Side-chain swaps in a minibinder against TsaE

An exposed tyrosine sits on a strand of TsaE, a tRNA threonylcarbamoyladenosine biosynthesis protein, here from Spirochaetota. It belongs to a site that combines hydrophobic side chains with scattered acidic ones, and a 69-residue minibinder was modelled with two helices laid across this surface.

Target sequence: MNLLSLSSKHTIKIGTMLGTFLQQGDVLALEGTLASGKTTFTKGIAQSLNIEEPITSPTFTLISEYYGKYTLYHMDVYRLDSVEDFLNLGVEEMLYGTGICIIEWSDKVKEALPPSTIHITLEIPENTDHRIITIKNWPYGEIVI

Starting binder: MTKEQIKEFNKKFKKIREYYQKNKNPKSKENLKELYALLYEYYLASNGKVSYEEVMKKLKELQKKVMGV

Folding the sequences together gives this model.
């Protein structure tokens, strides 16, 4: 499924709309270059969960935990060197638990993620404010935008 | 880092995290941030950059602060 975002506000709106479908235990793996909108998209998800706390990338804490409709575990694995580093953080209970996990820079740890993981790629079309949002393994049916 | 050290840290970290989840309040917000900052220090300890014993000492101190034990 491919979606076009026209701005950062539109990226937030797309994240909020997609977030209304999410259920306990869902895992989202985010990929994209720096400034592609991974954290902006995550802010949209957090809005759908009624999370009032500001969302920031957890690059230096590895994991941030937020409370709303569901618990949100926001992870950034950019600084990790291996899948073993990731697993040694005890993340399996979060990945297979009742919260929602969002993992930025997830390519390094892809093999440790549940098979049901929803994969989201944000791409910048050449020199634009637009984003192409590609969603794989979406289990909630086709979305008309 | 030994398998026993990984087990010890993760068990205690989980215990504190679960206590916070059950007893959420505004003051606990800072304690939750402190808990996850120790997770990063634990990662640094796994690379030999900081002492595992110092990280575990801080985690035990946080447990007493949050849970009273």
């Amino acid at each position: 499924m491919n979606l076009l975002s026209l701005s950062s506000k539109h990226t937030i709106k797309i994240g909020t709309m997609l977030g209304t479908f999410l259920q306990q235990g869902d895992v989202l793996a985010l990929e994209g270059t720096l400034a592609s909108g991974k954290t902006t998209f995550t802010k949209g998800i957090a809005q759908s969960l009624n999370i009032e706390e500001p969302i920031t990338s957890p690059t230096f804490t590895l994991i941030s935990e937020y409370y709303g409709k569901y618990t949100l575990y926001h992870m950034d694995v950019y600084r990790l060197d291996s899948v073993e580093d990731f697993l040694n953080l005890g993340v399996e209970e979060m990945l297979y638990g009742t919260g929602i996990c969002i993992i930025e820079w997830s390519d390094k740890v892809k093999e440790a993620l549940p098979p049901s993981t929803i994969h989201i790629t944000l791409e910048i079309p050449e020199n634009t404010d637009h984003r192409i949002i590609t969603i794989k393994n979406w289990p909630y049916g086709e979305i008309v935008i | 880092m030994t398998k026993e050290q990984i087990k010890e840290f993760n068990k205690k970290f989980k215990k504190i995290r679960e206590y916070y989840q059950k007893n959420k309040n505004p003051k606990s917000k800072e304690n939750l941030k402190e808990l996850y900052a120790l997770l990063y220090e634990y990662y640094l300890a796994s690379n030999g950059k900081v002492s595992y014993e110092e990280v575990m000492k801080k985690l035990k101190e946080l447990q007493k602060k949050v849970m009273g034990v």

All structures and binding outcomes here were predicted by computer, and none was measured.

Trial 1 made the swaps K24→I + Y40→H in the binder. K24, in the loop, had rested on that tyrosine, target Y67, while Y40, in helix 2, had packed against target F60 and L62 and hydrogen-bonded to R79. Predicted binding was greatly reduced, and no reliable complex emerged. The smaller ring may have covered the hydrophobic patch poorly, but either swap could have been responsible.

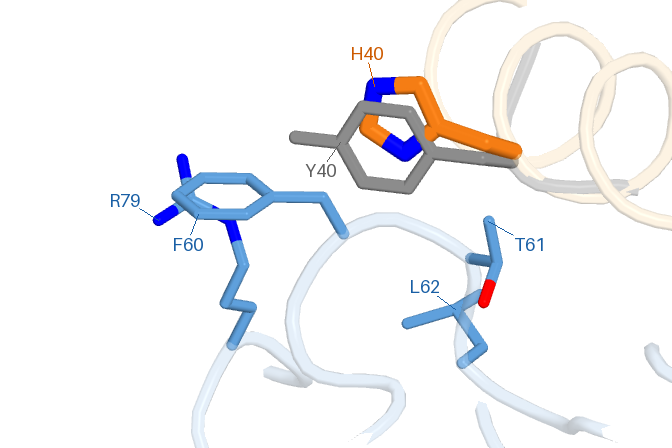
Y40→H laid onto the earlier pose near target F60, L62 and R79, with the old side chain gray, the new one orange and target residues blue. The close-ups each come from a single predicted structure, whose polar contacts are dashed; the text goes by what most predictions agree on, which may be fewer bonds.

Trial 2 tested Y20→I in helix 1, where the tyrosine had leaned on target Y67. The variant ranked better and became the best design so far. I20 only grazed Y67, while binder K29 gained a contact with target E53. A smaller side chain perhaps let the binder settle differently.

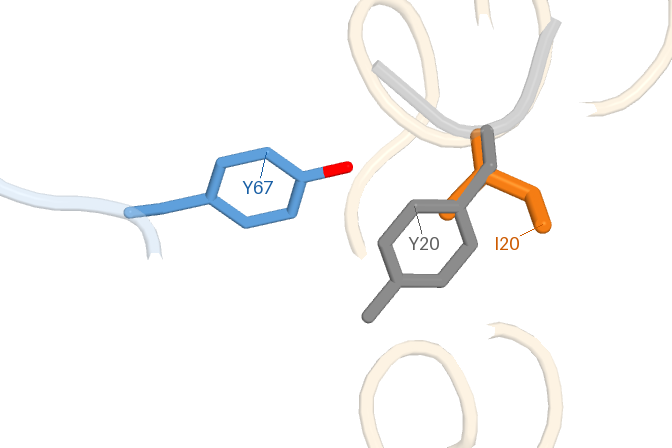
Y20→I beside target Y67.

In trial 3, Q21→W replaced a helix 1 glutamine that hydrogen-bonded to target E65 and Y73 and touched Y67. It came out far behind in the prediction. Tryptophan kept the Y67 contact but made neither hydrogen bond, suggesting that bulk could not substitute for a well-placed amide.

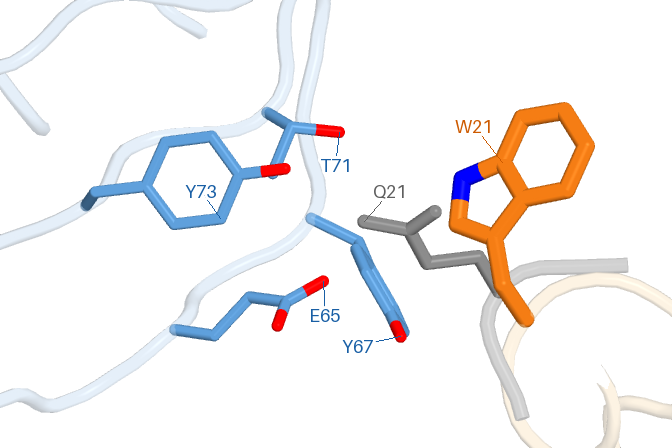
Q21→W among target E65, Y67, T71 and Y73.

Trial 4, Y36→V, changed a helix 2 tyrosine that lay against target I63, E65 and M94 and hydrogen-bonded to E65. The variant ranked far worse and could not be placed with confidence. Valine was probably too short to fill the space, and it had no hydroxyl to offer.

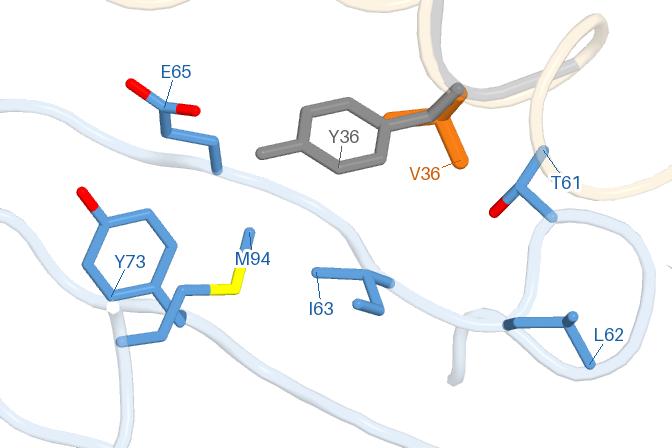
Y36→V laid onto the earlier pose near target I63, E65 and M94.

Trial 5 introduced K29→R early in helix 2, where lysine formed a salt bridge with target E53. Predicted binding was essentially unchanged, and lysine stayed. Arginine made the same bridge, so either positive group seemed to serve.

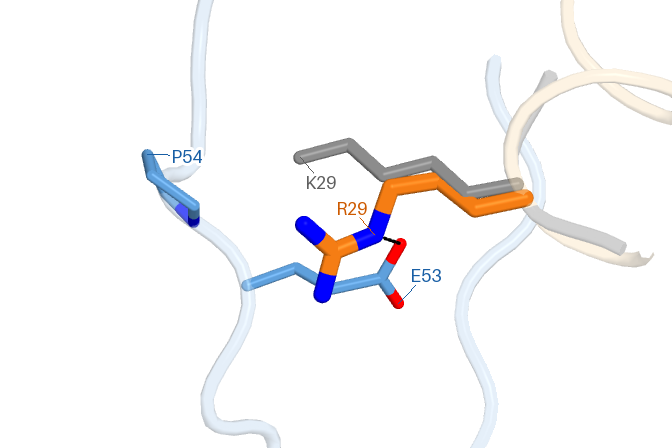
K29→R near target E53 and P54.

Trial 6 changed the same partner of target E53 with K29→H. This swap was predicted to be harmful. Histidine touched target E53 and Y66 but formed no salt bridge, probably because it is mostly uncharged. Hydrogen bonds also vanished elsewhere, from binder N10 and Y42 to the target's N88 backbone and from binder R17 to target Y73.

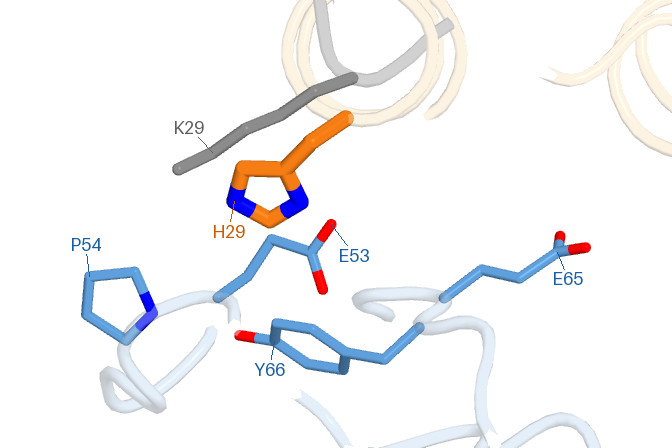
K29→H near target E53, P54, E65 and Y66.

In trial 7, I20→L altered the helix 1 residue that grazed target Y67. Predicted binding fell steeply, leaving no dependable pose. So light a contact did not explain so large an effect.

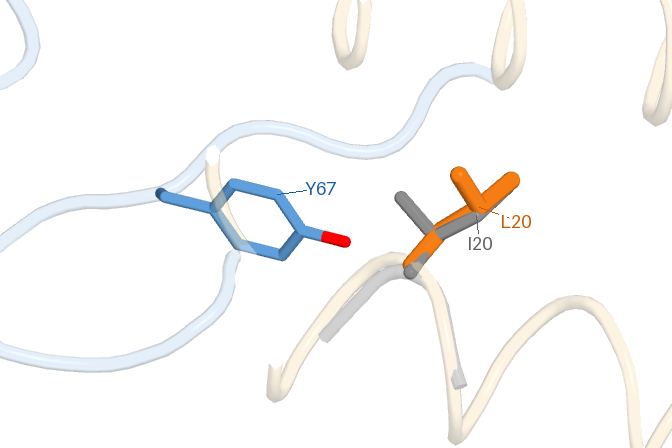
I20→L laid onto the earlier pose beside target Y67.

Trial 8 tested R17→T in helix 1. The arginine had stretched over target E65 and M94 and hydrogen-bonded to Y73. The variant was predicted to bind far more weakly, and its placement was uncertain. Threonine presumably lacked the reach for these partners and the charge to complement their acidic surroundings.

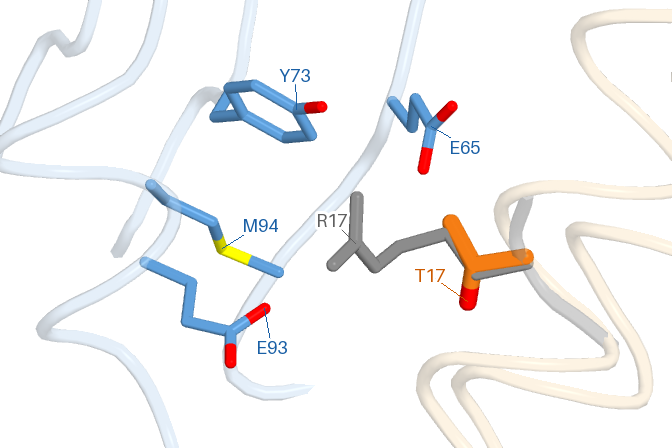
R17→T laid onto the earlier pose near target E65, Y73, E93 and M94.

Trial 9, K14→A, replaced a helix 1 lysine that lay against target E93 in a salt bridge. It ranked far worse. Alanine made no lasting contact and the binder took a different pose, suggesting that the charge pair had helped position the helix.

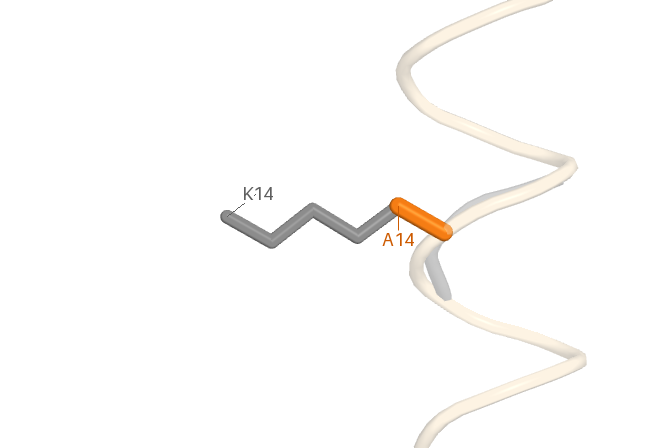
K14→A, with the old binder laid onto the new pose and no target residue near enough to draw.

Trial 10 combined N10→F + Y40→Q. N10, in helix 1, had hydrogen-bonded to the backbone of target N88, and binder Y40 had engaged target F60, L62 and R79. The pair came out far behind in the prediction, without a trustworthy pose. Loss of the tyrosine was a plausible cause shared with trial 1, though neither trial isolated it.

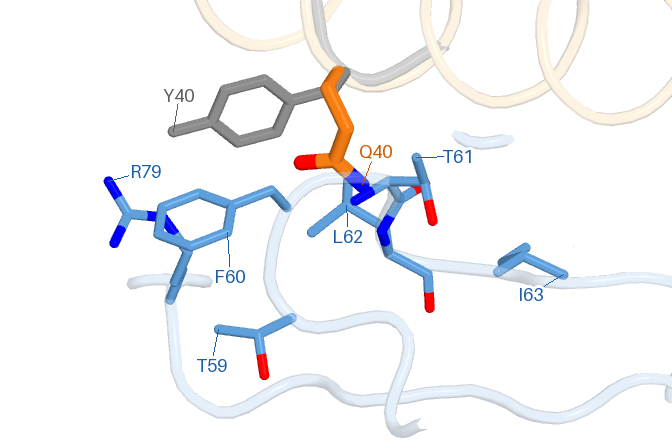
Y40→Q laid onto the earlier pose near target F60, L62 and R79.

In trial 11, N47→K replaced an asparagine at the end of helix 2 that scarcely reached target D81 and D85. Predicted binding improved, and K47 joined I20 in the best design so far. Lysine formed salt bridges with both aspartates, its length and charge apparently suiting this acidic corner.

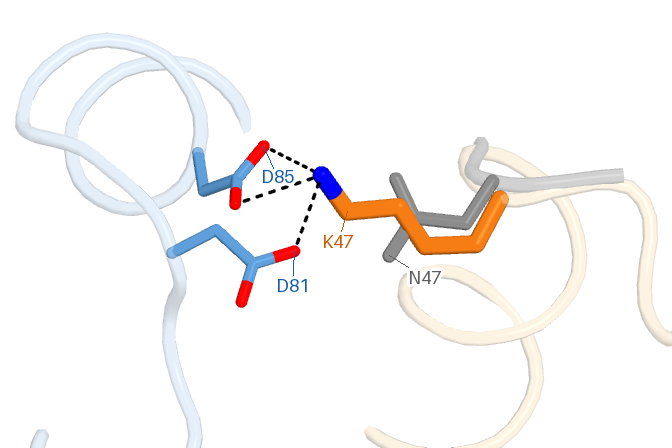
N47→K beside target D81 and D85.

Trial 12 paired L39→R + K47→R in helix 2. The leucine had nestled against target I63 and L89, and the lysine had bridged target D81 and D85. The variant ranked far worse, with no reliable binding geometry. Forcing a charge among hydrophobic residues at position 39 seemed the likelier cause, although the swaps were not tested separately.

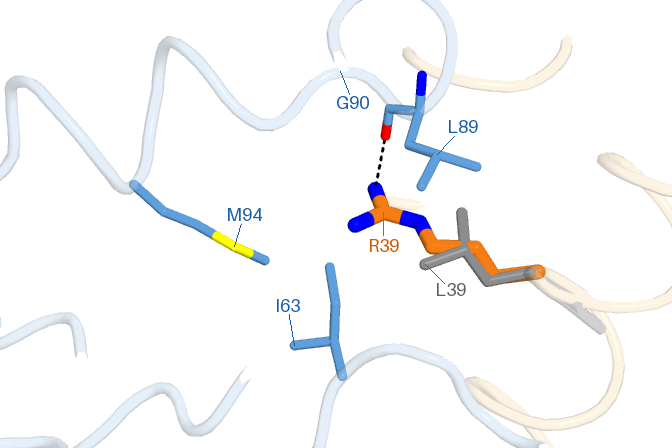
L39→R near target I63, L89, G90 and M94.

Trial 13 made the swap K24→R in the binder loop, where lysine rested on target Y67. It was predicted to be harmless but no help, and was not kept. Arginine lay on the same ring, presumably offering a similar surface.

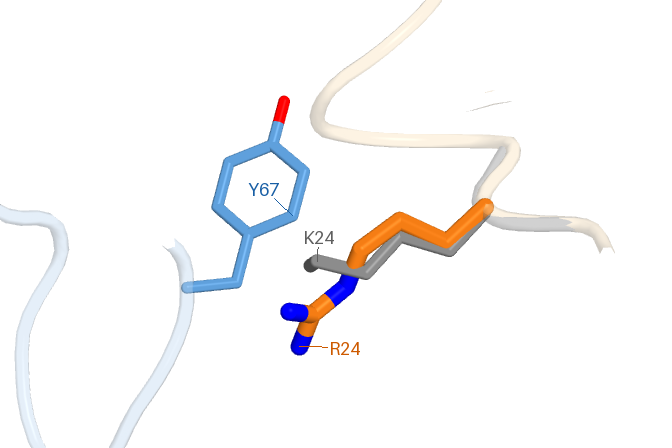
K24→R beside target Y67.

Trial 14 tested I6→L + I20→L in helix 1, where the isoleucines brushed target N88 and Y67, respectively. Predicted binding was reduced. L6 made fuller contact with N88, while L20 still only skimmed Y67. The direction agreed with trial 7, hinting that leucine at position 20 was unfavorable for a reason the contacts did not show.

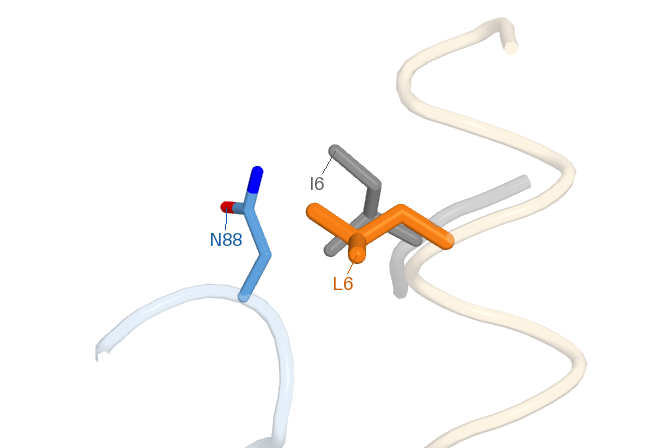
I6→L beside target N88.

In trial 15, N10→L + K14→R changed the helix 1 residues that hydrogen-bonded to the target's N88 backbone and paired with its E93. The variant ranked about the same and was set aside. R14 preserved the salt bridge, and L10 packed against target L89 and G90. This packing, or the arginine, may have offset the missing hydrogen bond.

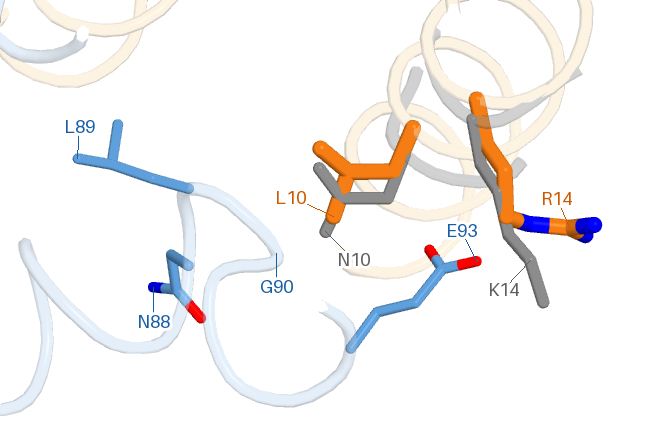
N10→L + K14→R near target N88, L89, G90 and E93.

Trial 16, Y42→L, replaced a helix 2 tyrosine that covered target L89 and hydrogen-bonded to the N88 backbone. The swap was predicted to be very harmful. Leucine hardly reached L89, binder Q21 lost its bond to target Y73, and binder Y43 left target L62 while gaining hydrogen bonds to D81. The long aromatic side chain had probably helped keep the wider interface aligned.

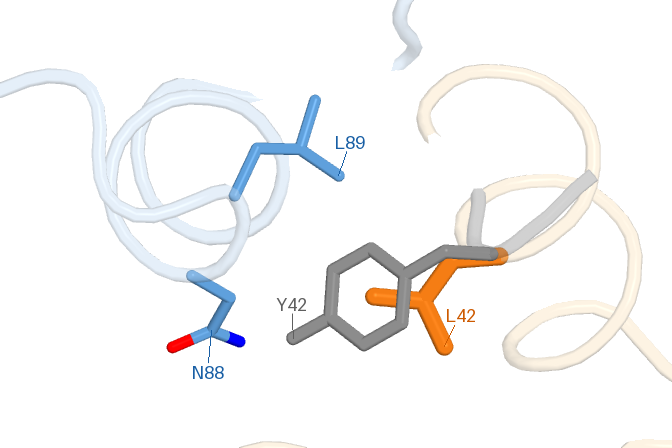
Y42→L near target N88 and L89.

Trial 17 tested N10→T at the asparagine bonded to the target's N88 backbone. It came out far behind in the prediction, and no convincing complex formed. Short, branched threonine may have supplied neither asparagine's hydrogen bond nor the packing that leucine made in trial 15.

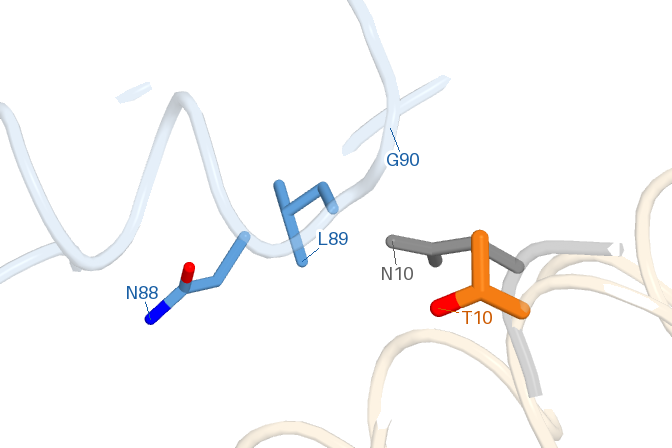
N10→T laid onto the earlier pose near target N88, L89 and G90.

Trial 18 combined K14→R + S28→T. The lysine had paired with target E93, while the serine, near the start of helix 2, had no persistent target contact. The variant was predicted to bind more tightly, and both swaps were kept. R14 maintained the salt bridge and T28 reached target Y67. Threonine's extra methyl group offered a plausible explanation, but neither swap was tested alone.

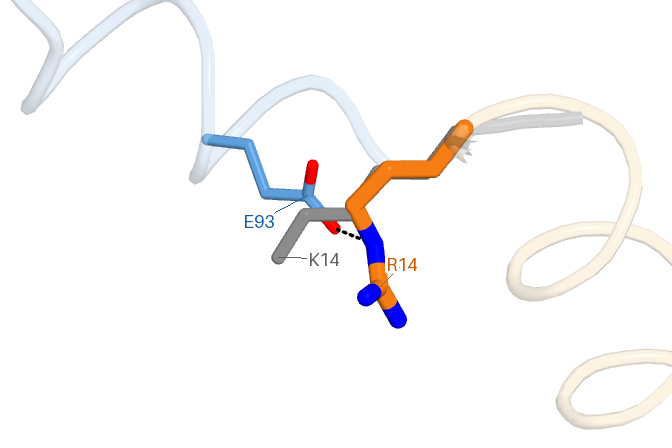
K14→R beside target E93.

The best design overall carried K14→R + Y20→I + S28→T + N47→K. It ranked far better than the starting binder, and its interface was predicted with confidence.

Final binder: MTKEQIKEFNKKFRKIREYIQKNKNPKTKENLKELYALLYEYYLASKGKVSYEEVMKKLKELQKKVMGV

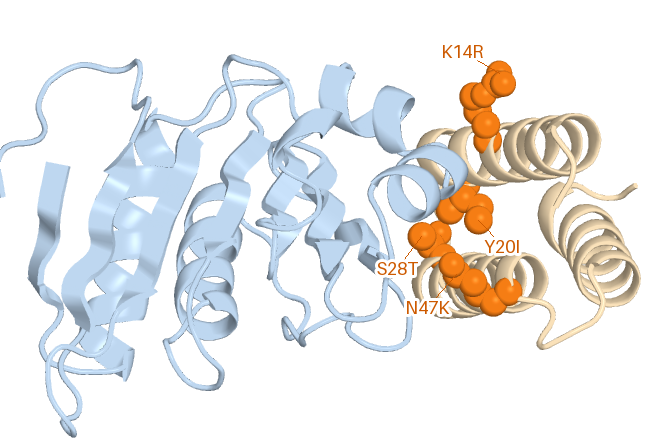
The final complex, with the target pale blue, the binder pale orange and the side chains that differ from the start as orange spheres.

The predictions favored a binder with large hydrophobic side chains along helix 2: Y36 over target I63 and M94, and Y42 on target L89, each also making a hydrogen bond. Binder L39, Y40 and Y43 extended this packing, with Y40 reaching target F60 and Y43 target L80, though their individual contributions were not isolated. On helix 1, the favored residues were the long, polar R17 and Q21 facing target E65 and Y73. Positive charges suited the acidic parts of the site, with lysine or arginine at binder position 14 for target E93 and at 29 for E53, and lysine at 47 for D81 and D85. Around target Y67, isoleucine ranked best of the residues tried at binder position 20, lysine and arginine served equally at 24, and T28 and L32 added packing.

The predictions argued against shortening binder R17, Y36 or Y42, removing the charge at 14 or 29, and placing tryptophan at 21, leucine at 20 or threonine at 10. Less certainly, because the evidence came from paired swaps, they also disfavored a charge at 39 and the loss of tyrosine at 40.